Client: The target is DNA-directed RNA polymerase subunit epsilon from Staphylococcaceae, possibly just one domain of it: MAIFKVFFQEVNNKRIIRETTRTRYFEANSESEVRVALKGEDYNIEFVQELSPEHLQYEEANNPDYKVENV
The starting binder is a nanobody, numbered sequentially from its first residue: QVQLQESGGGLVQPGGSLRLSCAASGDLSSDNSVGWYRQAPGHQRELVAVKLSGGNIRYTESVKGRFTISRDNARKMVYLQMNSLKPEDTAVYYCNAFRVRRVGFIEIVESYWGQGTQVTVSS

In silico complex, binder last:
Amino acid sequence: MAIFKVFFQEVNNKRIIRETTRTRYFEANSESEVRVALKGEDYNIEFVQELSPEHLQYEEANNPDYKVENV
Amino acid sequence: QVQLQESGGGLVQPGGSLRLSCAASGDLSSDNSVGWYRQAPGHQRELVAVKLSGGNIRYTESVKGRFTISRDNARKMVYLQMNSLKPEDTAVYYCNAFRVRRVGFIEIVESYWGQGTQVTVSS
């Protein structure tokens, strides 16, 4: 199990409806698991980044919206 | 580049104290965050304490009130004072230093680890 930070934009019918990149965090076994879990969402996934333990400490301290979800 | 070397581990009785030291060589600066992690046999490496470059300090719940992280920037030293030690604290303790850089919206982590020092808490 690892924590993944997903960078995405919201879309509608494959058109970007909000330019601002947003992030969500998931606990999963792999990046593939995360991408499958998000398949039904209206997102353009820009990047998925596995977070190291020390990177997680940085994220938790610096992002007030930090919330880890399960796939 | 930063190289880290831990010292101060050893055998101690329950209730005892140890002070771990971590000497940094190379480009350790106030922009680096520092921390201590530990790994017991058969377990994943877990956070013990972190002191972020912005001053924020965090401890894992099991060590709060017993352990204190500190650093001396002039001497490039990081410390972990461990009091009221328990058998559950037995592990190899690793010093960590890292820096986060942003490239666009992506955060890149430059991370360095020491080789570890053994702490054993037993009668």
Every structure discussed here is modelled, and each verdict on binding is a prediction that rests on the modelled interface, not a measurement.

Client: Gain, loss or no change from F98V? In the starting design F98 sits in CDR3 and rests against E54, on a target helix.

Consultant: No change is predicted, so the starting design stays the incumbent. V98 lies against the target's Y58 instead of E54, and the whole pose shifts. Binder S33 picks up a hydrogen bond to target N62, while binder R58 loses its salt bridge with target E60. Those swaps may roughly cancel, though that is an inference.

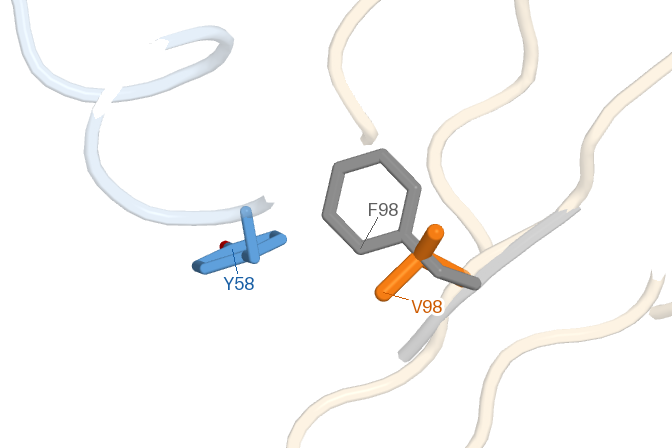
F98V, with the old side chain in gray, the new one in orange and target residue Y58 in blue. Each close-up shows one of several predicted models, with close polar atoms joined by dashes; some don't hold up in repeat predictions, and the text doesn't count them.

Client: Say whether F98V+I106R hurts or helps the binder's binding to the target. This also starts from the original design, where F98 meets E54 and I106, another CDR3 residue, covers F47 on a target strand.

Consultant: It helps, and the predicted gain is large. This mutant becomes the incumbent, carrying V98 and R106 forward. V98 again meets Y58, R106 keeps the contact with F47, and the side chain of binder R58 now hydrogen-bonds to the backbone of target A61. F98V alone is predicted to be neutral, so the gain points to I106R on that background. Arginine probably suits the spot because its long chain can cover F47 while its charge tolerates water.

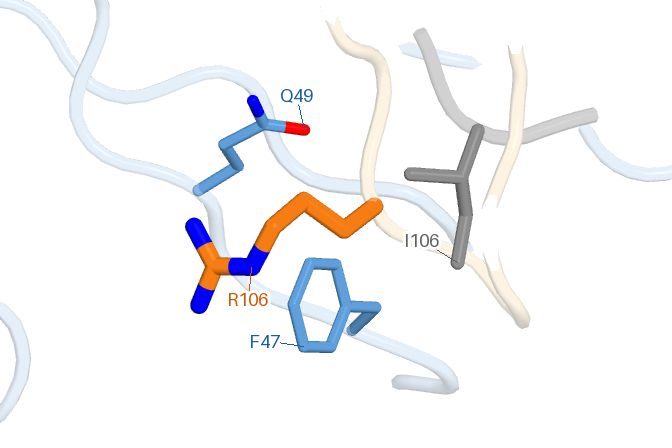
I106R, shown with target residues F47 and Q49.

Client: Is F105Y+R106P worth pursuing for binding? In the incumbent, F105 in CDR3 touches E46 and F47 of the target, and R106 lies on F47.

Consultant: Not for binding; the prediction is unchanged and the incumbent stands. Y105 reaches F7 as well as E46 and F47, and adds a hydrogen bond to E46. P106 touches F47 and Q49. Elsewhere, binder R102 forms a salt bridge with target E59, but R58 loses its hydrogen bond to A61. The new polar contacts may be paying for the lost arginine, but the pair can't be separated.

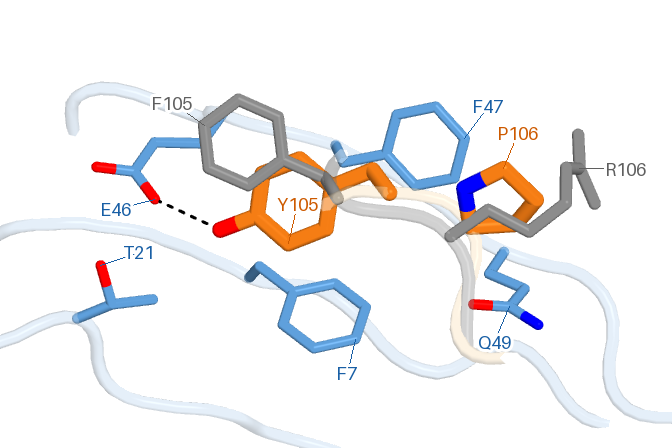
F105Y and R106P, shown with target residues F7, T21, E46, F47 and Q49.

Client: Explain whether the E107L mutant gains or loses affinity for the target compared with the incumbent. E107, in CDR3, has a salt bridge with target K5, a hydrogen bond to H55 and a backbone hydrogen bond to Q49. It also touches F7 and H55, and sits near the like-charged E59.

Consultant: It loses affinity, and the predicted drop is large, so the incumbent stays. The model no longer places the binder reliably, which leaves no new contacts to describe. The likely reason is that leucine has no charge to pair with K5 and no polar group to offer H55.

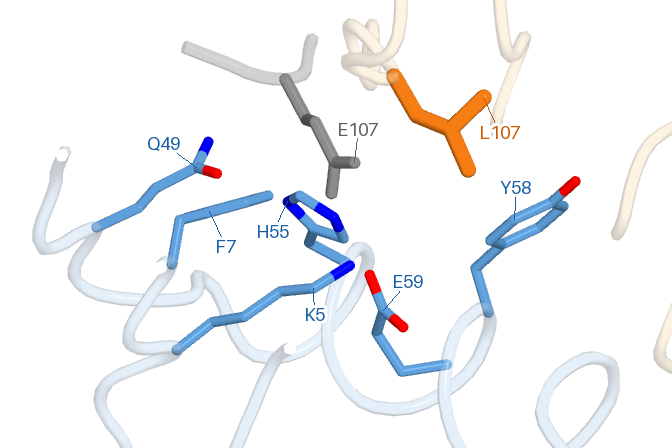
E107L, shown with target residues K5, F7, Q49, H55, Y58 and E59.

Client: Gain, loss or no change from E107N+E110I? E107 has the same set of contacts as before, centered on K5, Q49 and H55. E110, also in CDR3, only grazes target E54.

Consultant: A large loss is predicted, and the incumbent stays. Again there is no dependable pose for either new residue. Asparagine is polar but uncharged, so it can't replace the salt bridge with K5. That probably matters here, although E110I arrives in the same mutant and its share is unknown.

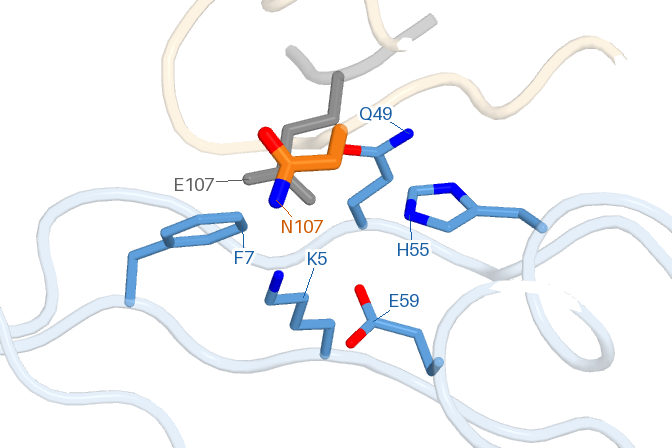
E107N laid onto the earlier design's pose, shown with target residues K5, F7, Q49, H55 and E59.

Client: Say whether S33W+E107W hurts or helps binding. S33, in CDR1, hydrogen-bonds to target N62, and E107 holds K5, Q49 and H55 as described.

Consultant: It hurts, with a large predicted loss, so the incumbent is unchanged. The modelled interface is not reliable enough to read contacts from. Tryptophan at 107 is big and aromatic but carries no negative charge for K5, which fits the other two replacements there. What S33W does by itself can't be told from this pair.

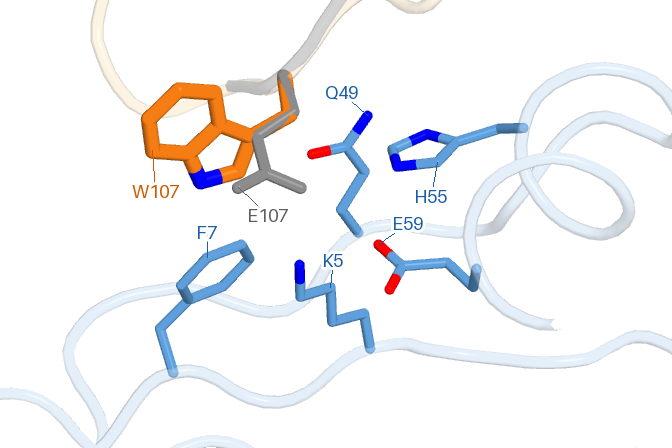
E107W laid onto the earlier design's pose, shown with target residues K5, F7, Q49, H55 and E59.

Client: Is F105L worth pursuing for binding? F105 touches E46 and F47 in the incumbent.

Consultant: Not for binding; it is predicted to be level with the incumbent, which stays. L105 still covers F47 but gives up E46. Leucine is also hydrophobic, which may be enough to hold the contact with F47.

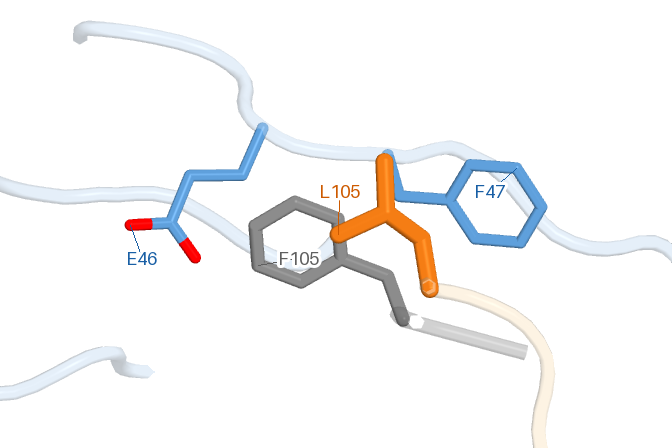
F105L, shown with target residues E46 and F47.

Client: Explain whether F105W+E110D gains or loses affinity compared with the incumbent. The starting points are F105 on E46 and F47, and E110 at the edge of E54.

Consultant: It is predicted to gain affinity, plainly though not hugely, and becomes the incumbent with W105 and D110. W105 now touches F7, T21, E46 and F47, while D110 has no steady contact with the target. Tryptophan's larger aromatic surface is a plausible source of the gain, but this mutant alone doesn't separate it from E110D.

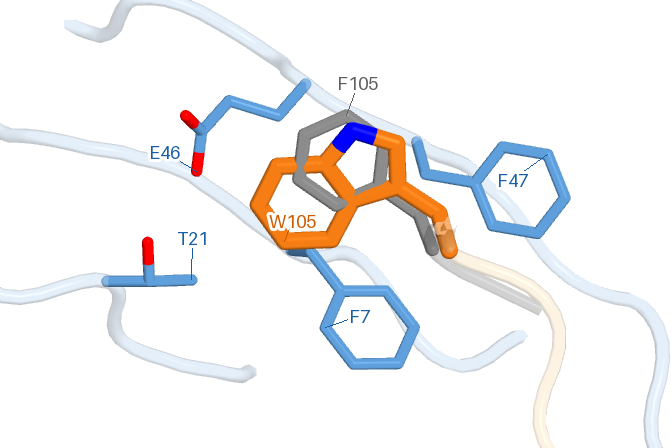
F105W, shown with target residues F7, T21, E46 and F47.

Client: Gain, loss or no change from L52R+W105F? L52, in CDR2, sits against target N62, and W105 covers F7, T21, E46 and F47.

Consultant: No change is predicted, so the incumbent keeps both L52 and W105. R52 still rests on N62. F105 falls back to E46 and F47, losing F7 and T21. One substitution may be offsetting the other, but this pair can't show it.

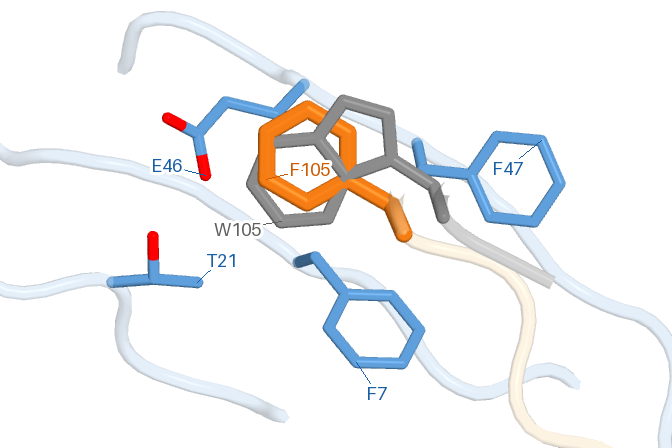
W105F, shown with target residues F7, T21, E46 and F47.

Client: Then say whether L52R alone hurts or helps binding, with W105 left in place. L52 has only that contact with N62.

Consultant: It helps; the predicted gain is plain, and the mutant with R52 becomes the incumbent. R52 touches the same residue, N62, so the contact list doesn't explain the improvement. Arginine's longer, polar side chain may simply suit polar N62 better than leucine does. Set beside the previous mutant, this also suggests that W105 is better than F105 once R52 is present.

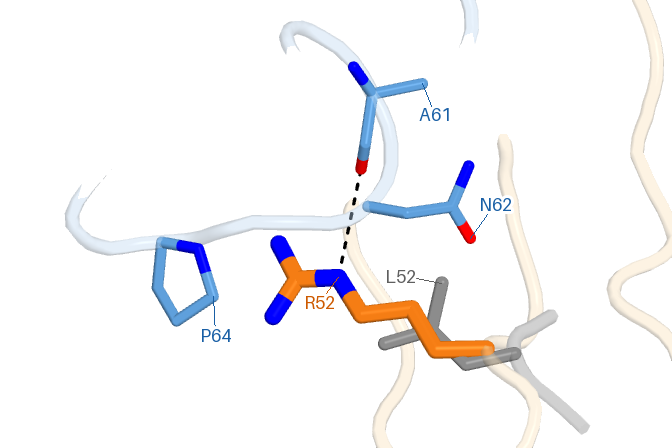
L52R, shown with target residues A61, N62 and P64.

Client: Is V100I+R106G+V109A worth pursuing for binding? All three are in CDR3: V100 sits on target Y58, R106 on F47 and V109 on H55.

Consultant: No, it is predicted to bind far worse, and the incumbent stays. I100 and A109 keep their contacts with Y58 and H55, but G106 only skims F47 and Q49, and W105 loses F7 and T21. Glycine has no side chain to cover F47, which makes R106G a reasonable suspect, but nothing isolates it from the other two.

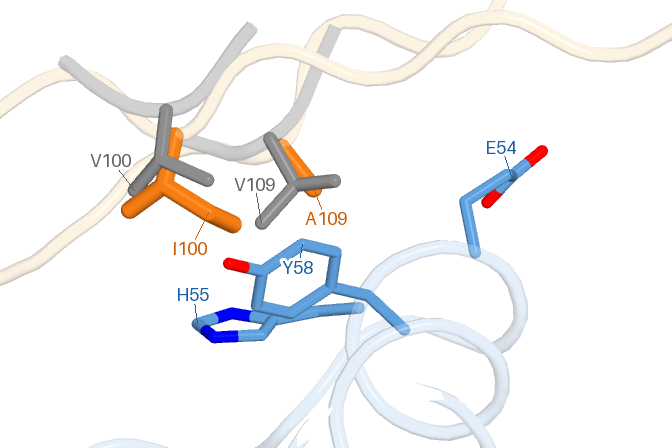
V100I and V109A, shown with target residues E54, H55 and Y58.

Client: Explain whether S33L+R58K+D110K gains or loses affinity compared with the incumbent. S33 hydrogen-bonds to N62. R58, in CDR2, uses its side chain to hydrogen-bond to the backbone of E60. D110 has no steady contact.

Consultant: It is predicted to gain affinity, by a plain margin, and all three substitutions carry forward in the new incumbent. L33 now lies against Y58, K58 is only marginally in touch with E60, and K110 comes to the edge of E54. Swapping a negative charge for a positive one near E54 is favorable in principle, and so is a hydrophobic side chain on Y58. The credit belongs to the group, since no mutant splits it.

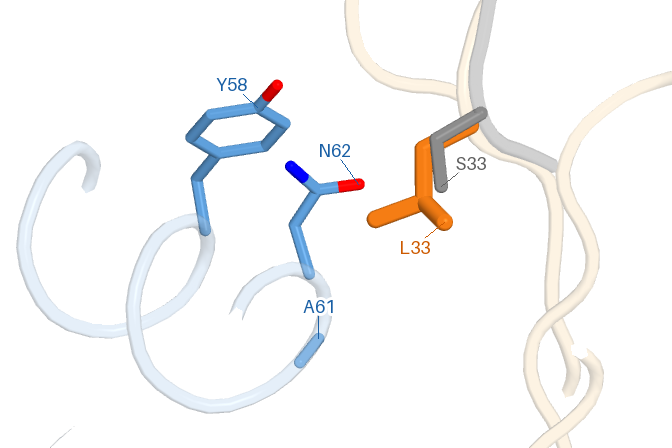
S33L, shown with target residues Y58, A61 and N62.

Client: Gain, loss or no change from R99E+W105L? R99, in CDR3, has no steady contact with the target, and W105 covers F7, T21, E46 and F47.

Consultant: A loss is predicted, plain in size, so the incumbent stays. E99 still touches nothing steadily, and L105 keeps E46 and F47 but drops F7 and T21. The smaller side chain covering less of the target may contribute, but the pair leaves the cause open.

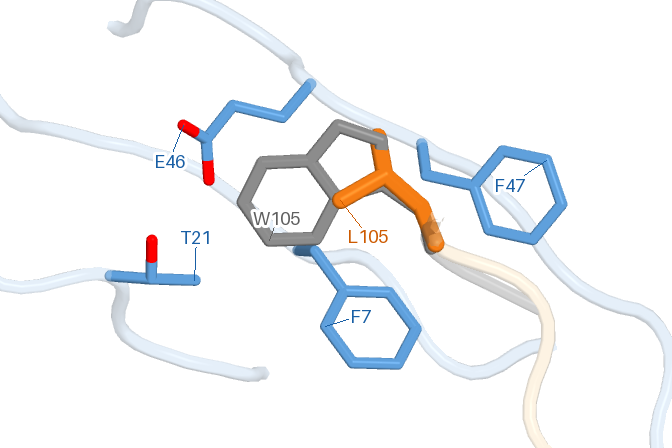
W105L, shown with target residues F7, T21, E46 and F47.

Client: Say whether K110R+S111K hurts or helps binding. K110 is at the edge of E54, while S111, the next CDR3 residue, lies against E54 and hydrogen-bonds to it through its backbone.

Consultant: It hurts, and the predicted loss is large; the incumbent is unchanged. K111 still lies against E54, but the backbone hydrogen bond is gone, R110 has no steady contact, and nearby V109 loses E54 too. Lysine's opposite charge evidently doesn't rescue the site in the model. Its bulk may disturb a close fit that small serine allows.

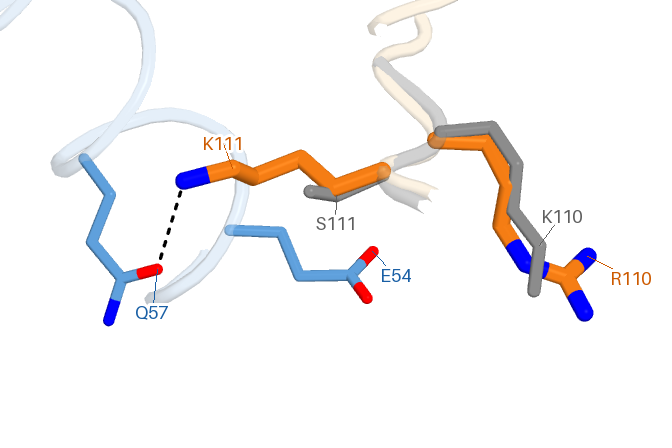
K110R and S111K, shown with target residues E54 and Q57.

Client: Is D31M+W105L worth pursuing for binding? D31, in CDR1, has no steady contact, and W105 has its usual four.

Consultant: Not for binding; no change is predicted, and the incumbent stays. M31 touches nothing steadily. L105 keeps F7, E46 and F47 and loses only T21, while binder E107 adds a contact with H55. Leucine seems able to keep most of the hydrophobic cover here, so the tryptophan is helpful rather than essential.

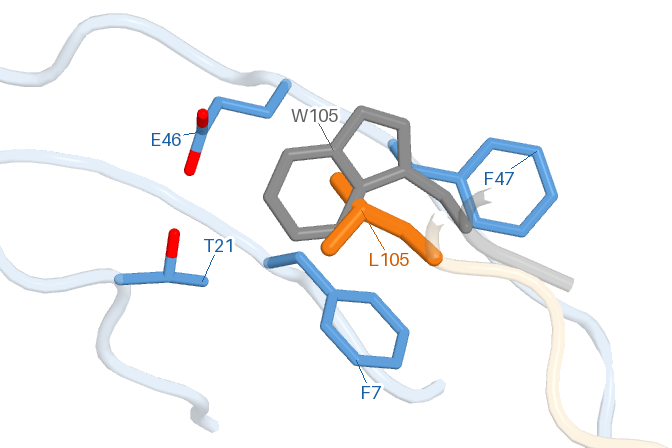
W105L from the mutant with D31M, shown with target residues F7, T21, E46 and F47.

Client: Explain whether D31M+N56S+W105L gains or loses affinity compared with the incumbent. N56, in CDR2, has no steady contact, just like D31, and W105 is as before.

Consultant: Neither; affinity is predicted to be conserved, and the incumbent stays. M31 and S56 remain out of contact, and L105 again keeps F7, E46 and F47. Binder Y37 and N96 each gain a hydrogen bond to target Q57, and L33 reaches A61. Why those extra contacts bring no predicted gain isn't clear from the model.

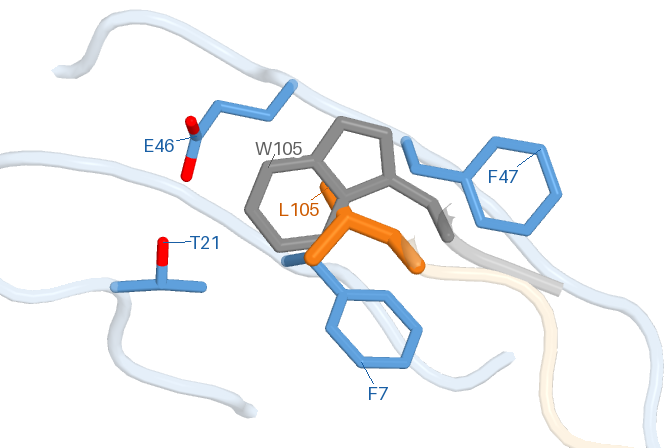
W105L from the mutant with D31M and N56S, shown with target residues F7, T21, E46 and F47.

Client: Gain, loss or no change from V98E+K110R+S111D? V98 sits on Y58, K110 skirts E54, and S111 holds E54 through contact and its backbone hydrogen bond.

Consultant: A large loss is predicted, and the incumbent stays. None of the three new residues can be placed with confidence. D111 would bring a negative charge toward negative E54, a likely problem, but the three substitutions can't be told apart.

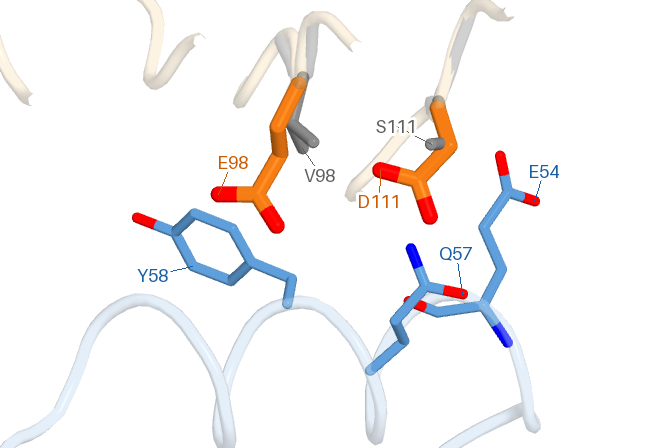
V98E and S111D laid onto the earlier design's pose, shown with target residues E54, Q57 and Y58.

Client: Say whether R99E+I108Y hurts or helps binding. Neither R99 nor I108, both in CDR3, has a steady contact with the target.

Consultant: Neither; predicted binding is unchanged, so the incumbent stands. E99 and Y108 also stay out of contact, which fits the flat result. It also means that R99E isn't costly in every setting, so the earlier loss alongside W105L remains unexplained.

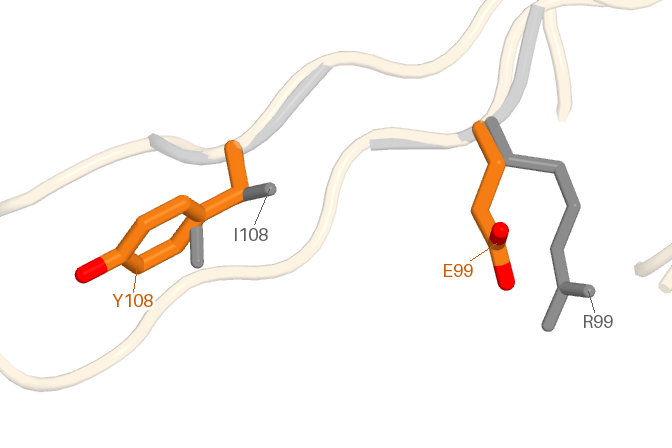
R99E and I108Y, with no target residue close enough to be drawn.

Client: Which design is the overall best, then?

Consultant: The mutant that brought in L33, K58 and K110 is never displaced. Relative to the start it carries S33L+L52R+R58K+F98V+F105W+I106R+E110K, and it is predicted to bind far better: QVQLQESGGGLVQPGGSLRLSCAASGDLSSDNLVGWYRQAPGHQRELVAVKRSGGNIKYTESVKGRFTISRDNARKMVYLQMNSLKPEDTAVYYCNAVRVRRVGWREIVKSYWGQGTQVTVSS

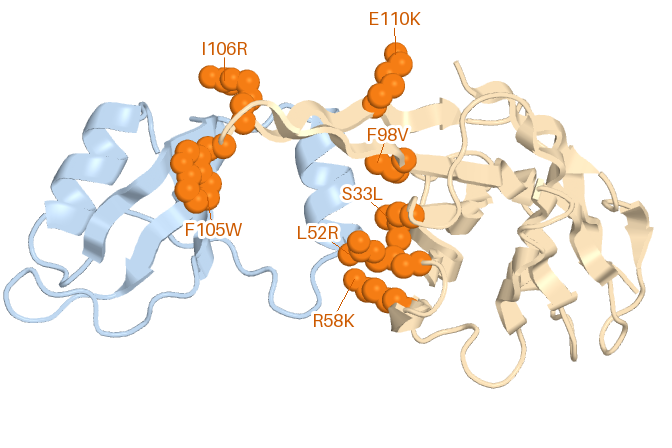
The whole final complex, target in pale blue and binder in pale orange, with the side chains that differ from the start as orange spheres.

Client: What does this target want from a binder?

Consultant: The predictions favor a CDR3 that carries most of the interface, with CDR1 and CDR2 supporting it. Position 107 wants glutamate, to pair with K5 and hydrogen-bond to H55. Leucine, asparagine and tryptophan all come with large predicted losses, though only leucine is tested alone.

Position 106 favors a side chain that covers F47. Arginine looks much better than isoleucine, proline holds level when paired with Y105, and glycine appears only in a failing triple. Position 105, facing F7 and F47, wants a hydrophobic side chain. Tryptophan looks best, but the preference is modest, since leucine sometimes matches it.

At 52, arginine is favored over leucine beside N62. At 111, keep the small serine against E54: lysine and aspartate both come with large losses, though always alongside K110R. Valines at 98, 100 and 109 sit around Y58, H55 and E54 and are best left alone, although none is shown to be essential. L33, K58 and K110 are favored as a set, with no separate credit.

Avoid giving up the negative charge at 107, stripping the side chain at 106, or crowding 111. Substitutions at 31, 56, 99 and 108, which lack steady contact, offer no predicted gain in any combination tried.